The nanobody covered a largely helical surface of a DUF2007 domain-containing protein from Flavobacteriaceae. One helix supplied a strip of nonpolar side chains ending at a glutamate, and beside it lay the C-terminal helix and the tail that follows it. Every structure and binding outcome described here was predicted by computation, and none was measured.

The target sequence, which may be one domain of the full protein, was: MIDSEKYTKIYSGTQVTVILLKGLLEEAYIPYIEKNEQNSGVIAGFVGGTESTIALSVLGRDLDKAKGIVAEYENGIAKN

The starting nanobody was: QVQLQESGGGLVQAGGSLRLSCAGSGRTSDILLYAWFRQAPGKEREFVSSIFWRRGRRVYRDSVKGRFTIARDNAANAVYLQMNSLKPEDTAVYYCAAARRIDNFDYWGQGTQVTVSS

Folding the sequences together gives this model.
């Protein structure tokens, strides 16, 4: 169940992809937050972790719109 | 496969302009987006700008907004980066890259050097 007033994560991954997704959300006037998750949840025996994982979240009420915008661009990819 | 070839780099004084070009060839019909990255000596490669191919949506890193403009030429299958008001901190090797998915850049050019002198 998605709480419309709580931020819901829509993506977690590389900084580059987050930059691209933020651009799409900003064009649609969808507020978002981002959070660096590199040290909080993934410890796989690596010393000093060098990969950053960035979480990008939108309000629950914007979730369908945000996913639709991202899917529109993914669906614009010629299927492999 | 996709091949990317950059051109247009060079030496320019601060405040000057350069226009980079990226020509794509091969199986390009399903490329989602093209992007420019850059890497200065001793630094990590960083995103500069991108253009989503079908709809033309453009994205820029904050430090280049208002100075750099990305553009496309569908007939030539080429992407351009117009760089104005160049600063010494823009000095880097600039790479063209292409992705079939928003989270994966599989194709890269060899890079073109941009040097901005003070």
């Amino acid at each position: 169940m998605i709480d419309s007033e709580k931020y819901t994560k829509i993506y977690s991954g590389t900084q580059v992809t987050v930059i691209l997704l933020k651009g799409l959300l900003e064009e649609a006037y969808i507020p978002y937050i981002e959070k660096n998750e590199q040290n909080s949840g993934v410890i796989a025996g690596f010393v000093g972790g060098t990969e950053s994982t960035i979480a990008l979240s939108v309000l629950g009420r914007d979730l369908d719109k945000a996913k639709g915008i991202v899917a529109e661009y993914e669906n614009g990819i010629a299927k492999n | 496969q996709v091949q990317l070839q950059e051109s247009g780099g060079g030496l320019v004084q601060a405040g000057g302009s350069l226009r980079l070009s990226c020509a794509g060839s091969g199986r390009t019909s399903d490329i989602l987006l093209y992007a420019w990255f850059r890497q200065a000596p001793g630094k990590e490669r960083e995103f500069v700008s991108s253009i989503f191919w079908r709809r033309g949506r453009r994205v820029y890193r904050d430090s280049v907004k208002g100075r750099f403009t990305i553009a496309r030429d569908n007939a030539a299958n080429a992407v351009y980066l117009q760089m104005n008001s160049l600063k010494p901190e823009d000095t880097a090797v600039y790479y063209c890259a292409a992705a079939r998915r928003i989270d994966n850049f599989d194709y890269w050019g060899q890079g073109t050097q941009v040097t901005v002198s003070s």

Residues are numbered sequentially along each chain, without an antibody numbering scheme, and all substitutions were in the binder.

In the starting model, the binder's framework residues F37, F47 and V59 covered target V16, I19 and L20. In CDR2, F52 rested against target L24 and Y73, R54 reached target G76, and R55 and R57 formed salt bridges with target E72 and E27, respectively. From CDR3, R101, I102, D103 and F105 together contacted target T17, L20, L21 and I77.

## Round 1: L32T and F52G

L32T in CDR1 and F52G in CDR2 were together predicted to be deleterious relative to the starting design. Binder L32 had only grazed target Y73, whereas F52 had lain against both L24 and Y73. The variant could not be placed reliably, so its contacts were unknown. Removing an aromatic ring from a nonpolar patch was a plausible cost, but the effects of the two substitutions could not be separated.

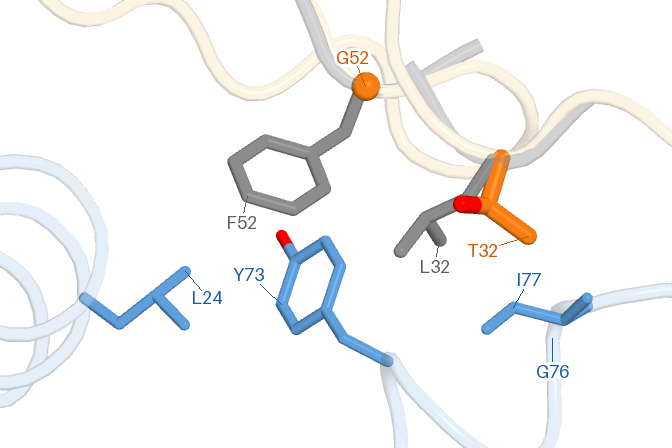
L32T and F52G near target L24, Y73, G76 and I77, with the variant laid onto the earlier pose and old side chains in gray, new ones in orange and target residues in blue. These views use one predicted model apiece and draw its polar contacts as dashes; the text follows the consensus of the predictions, so the two can differ.

## Round 2: F52Y

F52Y alone gave a poorer predicted binder. The phenylalanine's contacts with target L24 and Y73 gave way to an uncertain binding mode. Tyrosine adds only a hydroxyl, which suggested that this site lacked either the room or a hydrogen-bonding partner for it.

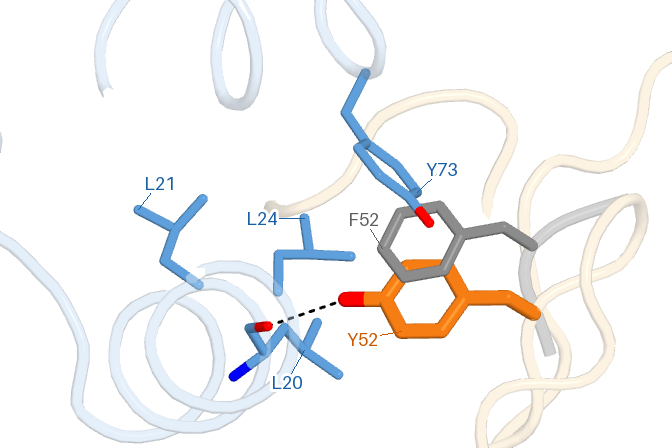
F52Y among target L20, L21, L24 and Y73.

## Round 3: F52I and R55N

The CDR2 pair F52I and R55N was predicted to be damaging, and no dependable model of the complex emerged. Isoleucine kept position 52 nonpolar but lacked the flat ring that had met target L24 and Y73. Asparagine, short and uncharged, could not reproduce the salt bridge from binder R55 to target E72. Either loss might have been responsible.

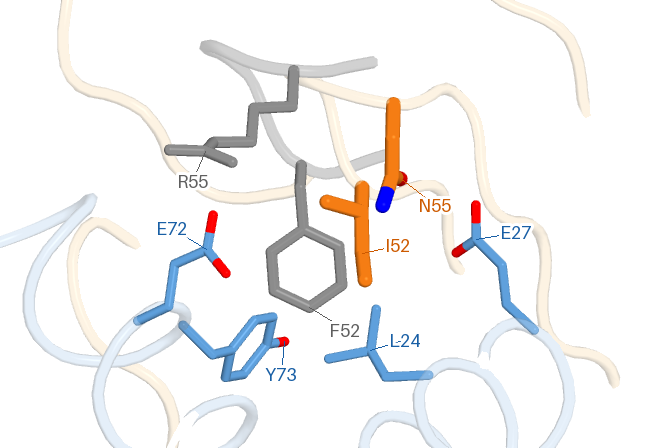
F52I and R55N beside target L24, E27, E72 and Y73.

## Round 4: S50E and R54H

Combining S50E with R54H, both in CDR2, was predicted to be deleterious. Binder S50 had sat at the edge of target L20, and R54 had hydrogen-bonded to the backbone of target G76. With no reliable placement of the variant, the cause remained open. Glutamate may have put a charge against a nonpolar surface, or histidine may have fallen short of the tail.

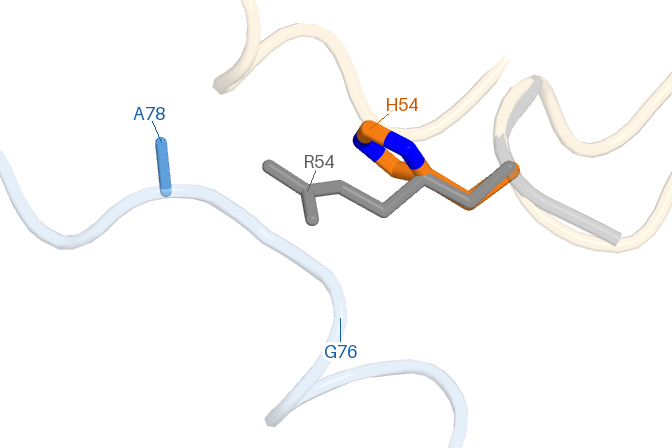
R54H near target G76 and A78, with the variant laid onto the earlier pose.

## Round 5: S29N and D30E

S29N and D30E in CDR1 were predicted to be about neutral, and the starting design was kept. Neither serine nor asparagine at position 29 made a persistent contact. Binder D30 had brushed target I77 and N80, and glutamate held on to neither. Conservative changes at the rim apparently left little to gain or lose.

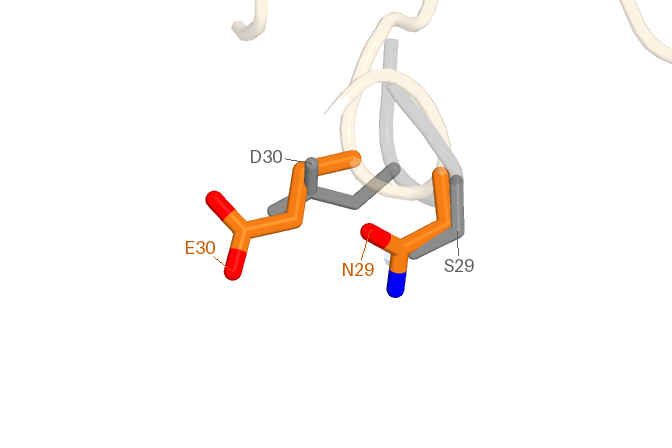
D30E and S29N, with the old binder laid onto the new pose and no target residue close enough to be drawn.

## Round 6: R54I and R57L

Making R54I and R57L in CDR2 produced a better predicted binder, which became the best design so far. Binder I54 gave up the hydrogen bond to target G76. L57 lost the arginine's salt bridge to target E27 and hydrogen bond to Y73, and instead lay along G23, L24 and E27.

The neighbors adjusted. Binder R55 switched its salt bridge from target E72 to E27 and gained contact with L24, while F52 extended to target L20. One reading was that leucine suited the exposed helix face, helped by the absence of a side chain at G23, while one arginine sufficed for E27. Neither substitution was tested alone.

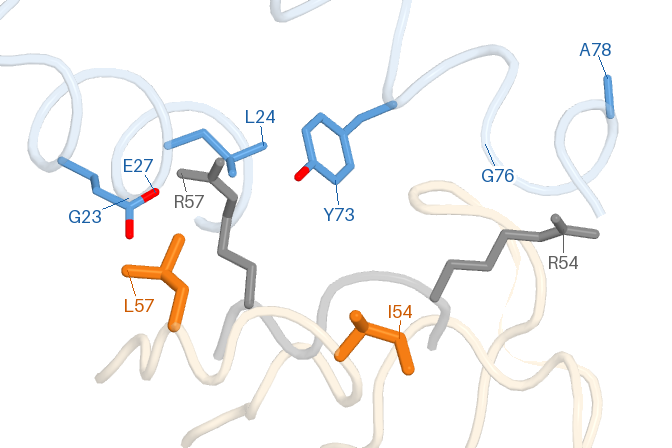
R57L and R54I with target G23, L24, E27, Y73, G76 and A78.

## Round 7: L33I and D103Q

L33I in CDR1 and D103Q in CDR3 were predicted to be beneficial, and both were carried forward. Binder position 33 stayed in marginal contact with target L20. Position 103 changed partners: aspartate had touched target T17, whereas glutamine lay against E74 and hydrogen-bonded to its backbone. Binder R101 also gained target E74 and N75, and I102 gained a backbone hydrogen bond to T17.

A neutral amide can donate a hydrogen bond and should approach a glutamate more easily than aspartate can. That made D103Q an attractive explanation, although L33I may have contributed.

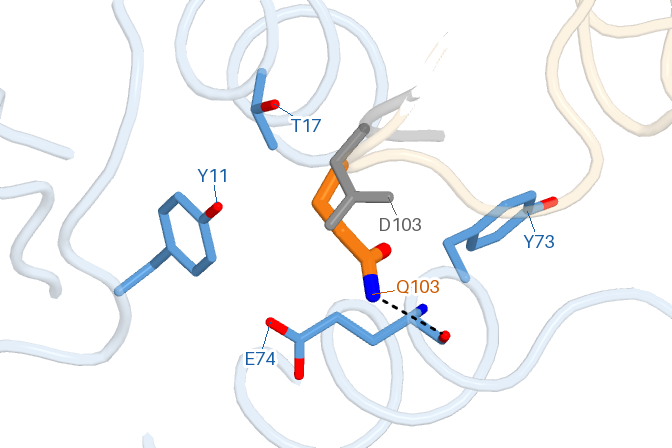
D103Q with target Y11, T17, Y73 and E74.

## Round 8: I33H and I102V

I33H in CDR1 with I102V in CDR3 was predicted to be severely damaging, leaving the binder without a well-defined position. Binder I102 had bridged both helices, contacting target T17, L20, L21, Y73 and E74 and making backbone hydrogen bonds to T17 and Y73. Valine, one carbon smaller, might have underfilled that site. Histidine also brought a polar ring close to target L20, so the loss could not be assigned to valine alone.

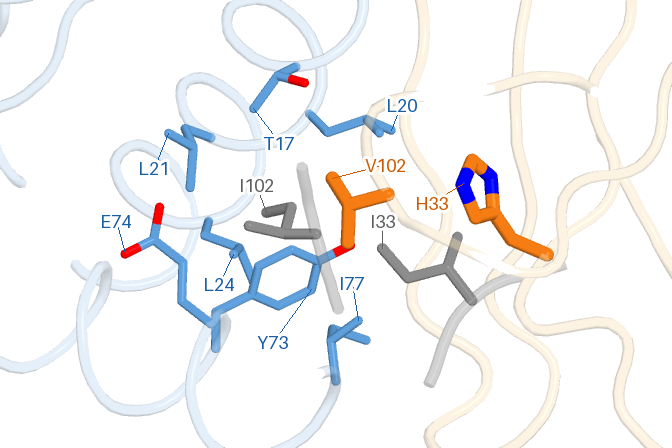
I102V and I33H with target T17, L20, L21, L24, Y73, E74 and I77.

## Round 9: D30F and I54R

D30F in CDR1 and I54R in CDR2 were predicted to be advantageous and entered the best design so far. Binder D30 had only skimmed target I77 and K79, and I54 had skimmed I77. Both F30 and the restored R54 made fuller contact with I77. An aromatic ring and the long aliphatic stem of arginine could each shield this nonpolar tail residue, though their shares of the gain were unresolved.

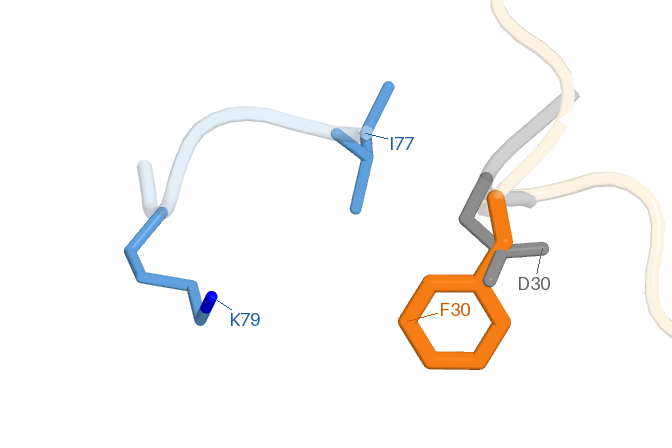
D30F beside target I77 and K79.

## Round 10: S50L

The single CDR2 substitution S50L yielded a much poorer predicted binder. Serine had made only slight contact with target L20, and with leucine the complex could no longer be modelled with confidence. A nonpolar side chain might have seemed suitable there, but this result and the earlier glutamate variant were both consistent with too little space for anything large.

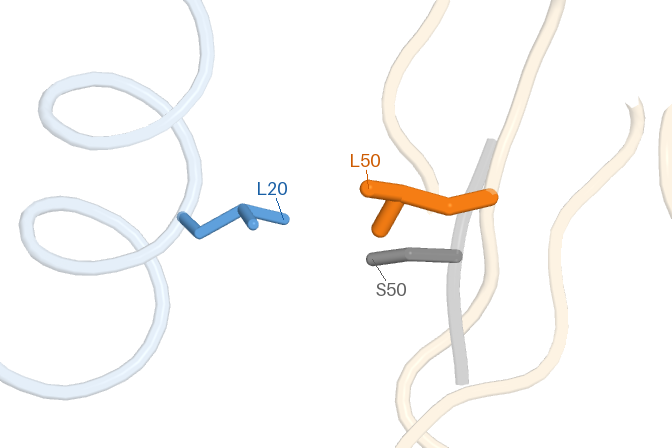
S50L next to target L20.

## Round 11: R100G and I102L

In CDR3, R100G plus I102L was predicted to be deleterious. Binder position 100 remained on the fringe of target G76 and I77. L102 touched the same residues as isoleucine and kept the backbone hydrogen bond to target Y73, but lacked the one to T17. Binder Q103 lost its hold on target E74, while R55 regained a salt bridge to E72. Glycine's flexibility or leucine's different branching may have unsettled the loop.

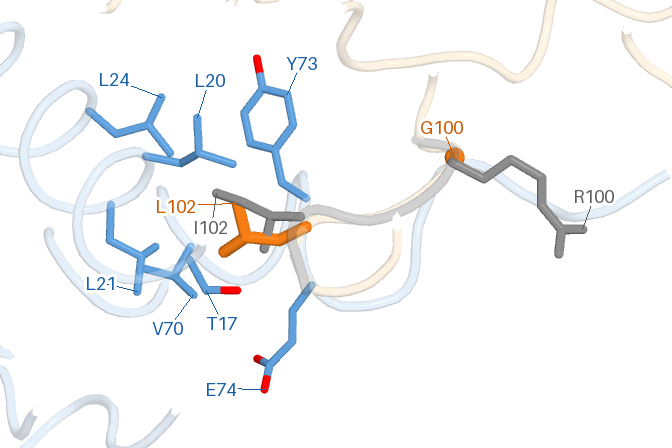
I102L and R100G with target T17, L20, L21, L24, V70, Y73 and E74.

## Round 12: I102T

On its own, I102T in CDR3 was predicted to be strongly deleterious. Threonine contacted target Y73 and hydrogen-bonded to its backbone, but lost isoleucine's contacts with T17, L20, L21 and E74. The binder shifted: L32 left target Y73 and I77, R55 left L24, and V59 gained L20. Since threonine is also branched at its first side-chain carbon, the result suggested that the site needed isoleucine's nonpolar bulk.

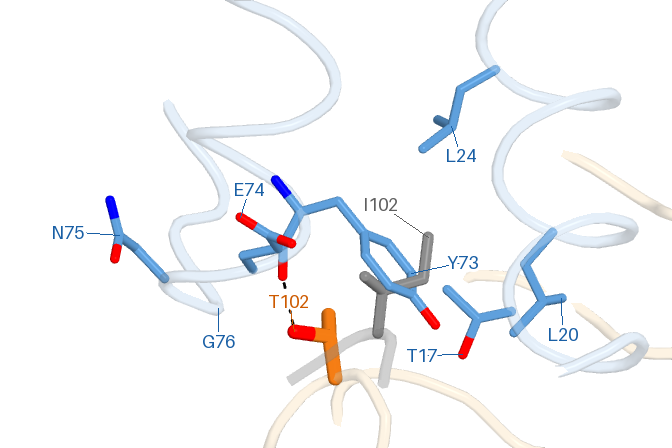
I102T with target T17, L20, L24, Y73, E74, N75 and G76.

## Round 13: F52L and N104Y

F52L in CDR2 and N104Y in CDR3 made a far poorer predicted binder, with no trustworthy binding geometry. Binder F52 had spanned target L20, L24 and Y73, whereas N104 had made no lasting contact. Leucine may have covered that patch less well than a ring, in keeping with the other replacements at position 52, but the added tyrosine could also have disturbed CDR3.

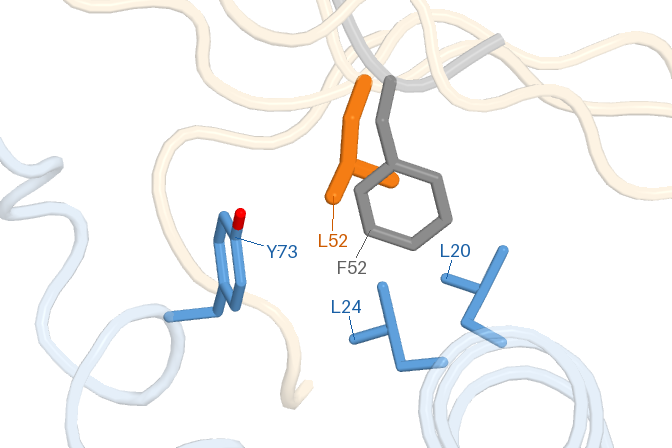
F52L against target L20, L24 and Y73.

## Round 14: R101T and I102L

The CDR3 substitutions R101T and I102L were jointly predicted to be damaging. Binder T101 touched target G76 in place of arginine's E74 and N75. L102 kept both backbone hydrogen bonds but no longer rested against target T17 or E74. Weaker coverage of E74 was one possible cause. Both variants containing L102 had fared worse, although each carried another change.

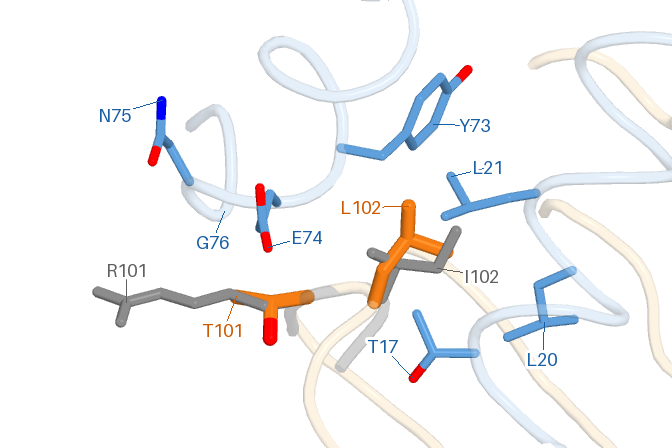
I102L and R101T with target T17, L20, L21, Y73, E74, N75 and G76.

## Round 15: S50D and R55K

S50D with R55K, both in CDR2, was predicted to be highly deleterious, and the variant's placement was uncertain. Binder R55 had contacted target L24, paired with E27 and hydrogen-bonded to Y73. Lysine kept the charge but lacked the broad guanidinium group that can serve two partners at once. Aspartate meanwhile put a charge where serine had bordered target L20. Either change could have upset the interface.

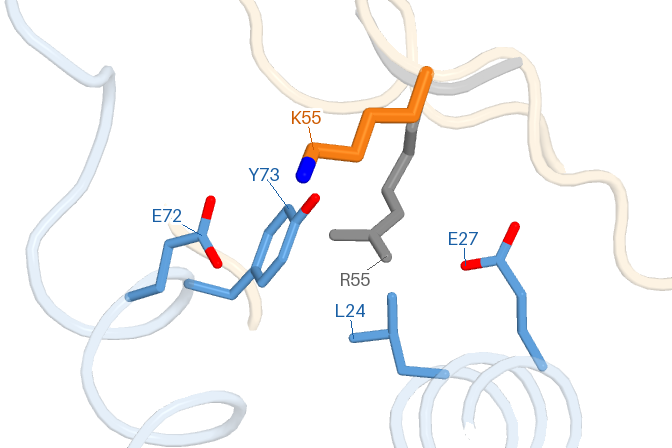
R55K near target L24, E27, E72 and Y73, with the variant laid onto the earlier pose.

## Round 16: L32D

L32D in CDR1 was predicted to be beneficial and was retained. Leucine had by then contacted target Y73, G76 and I77, while aspartate kept only I77. Elsewhere, binder R100 gained a hydrogen bond to the backbone of target I77. The smaller, acidic residue may have helped position R100 or the tail, but the contacts did not fully explain the gain.

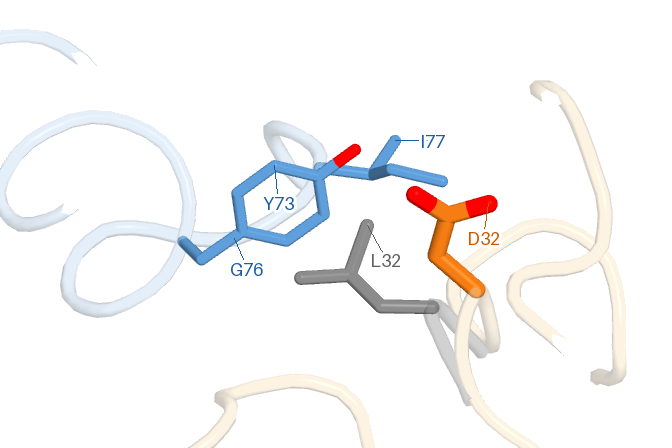
L32D beside target Y73, G76 and I77.

## The resulting design

The round 16 design was the best overall, and a far better predicted binder than the start, with a confidently modelled interface. It carried D30F, L32D, L33I, R57L and D103Q, and position 54 had returned to arginine.

Its sequence was: QVQLQESGGGLVQAGGSLRLSCAGSGRTSFIDIYAWFRQAPGKEREFVSSIFWRRGLRVYRDSVKGRFTIARDNAANAVYLQMNSLKPEDTAVYYCAAARRIQNFDYWGQGTQVTVSS

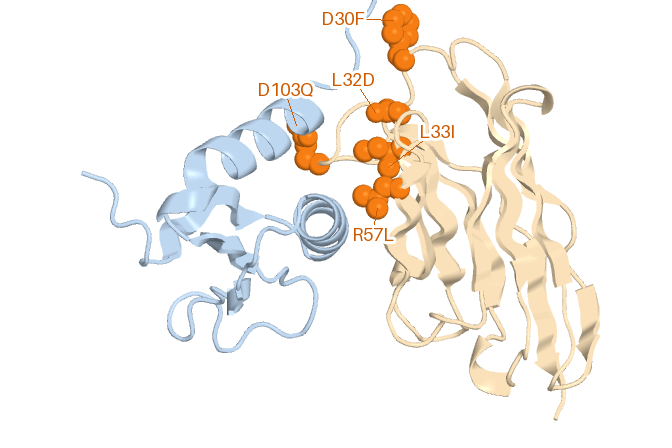
The whole final complex, with the target in pale blue, the binder in pale orange and side chains that differ from the start as orange spheres.

## What the predictions favored

The predictions favored nonpolar coverage of target V16, I19, L20, L21, L24 and Y73. Binder F52 and I102 were central, and every variant that replaced either fared worse. Framework F37, F47 and V59 and CDR3 F105 completed the patch, but were never varied.

Around this core, the favored arrangement placed binder L57 along target G23 and L24, R55 between E27 and Y73, and R101 and neutral Q103 at E74. The target's tail, at I77 and K79, was met by binder F30, D32, R54 and R100. Of the retained substitutions, only L32D was tested alone.

The clearest things to avoid, each tested singly, were an added hydroxyl on the ring at binder position 52, a small polar residue at 102 and leucine at 50. Acidic residues at 50 and replacements of R55 were also disfavored, though only in combination with other changes. Overall, the predictions favored keeping phenylalanine at 52, isoleucine at 102 and a small serine at 50, and seeking gains around the edge of that core.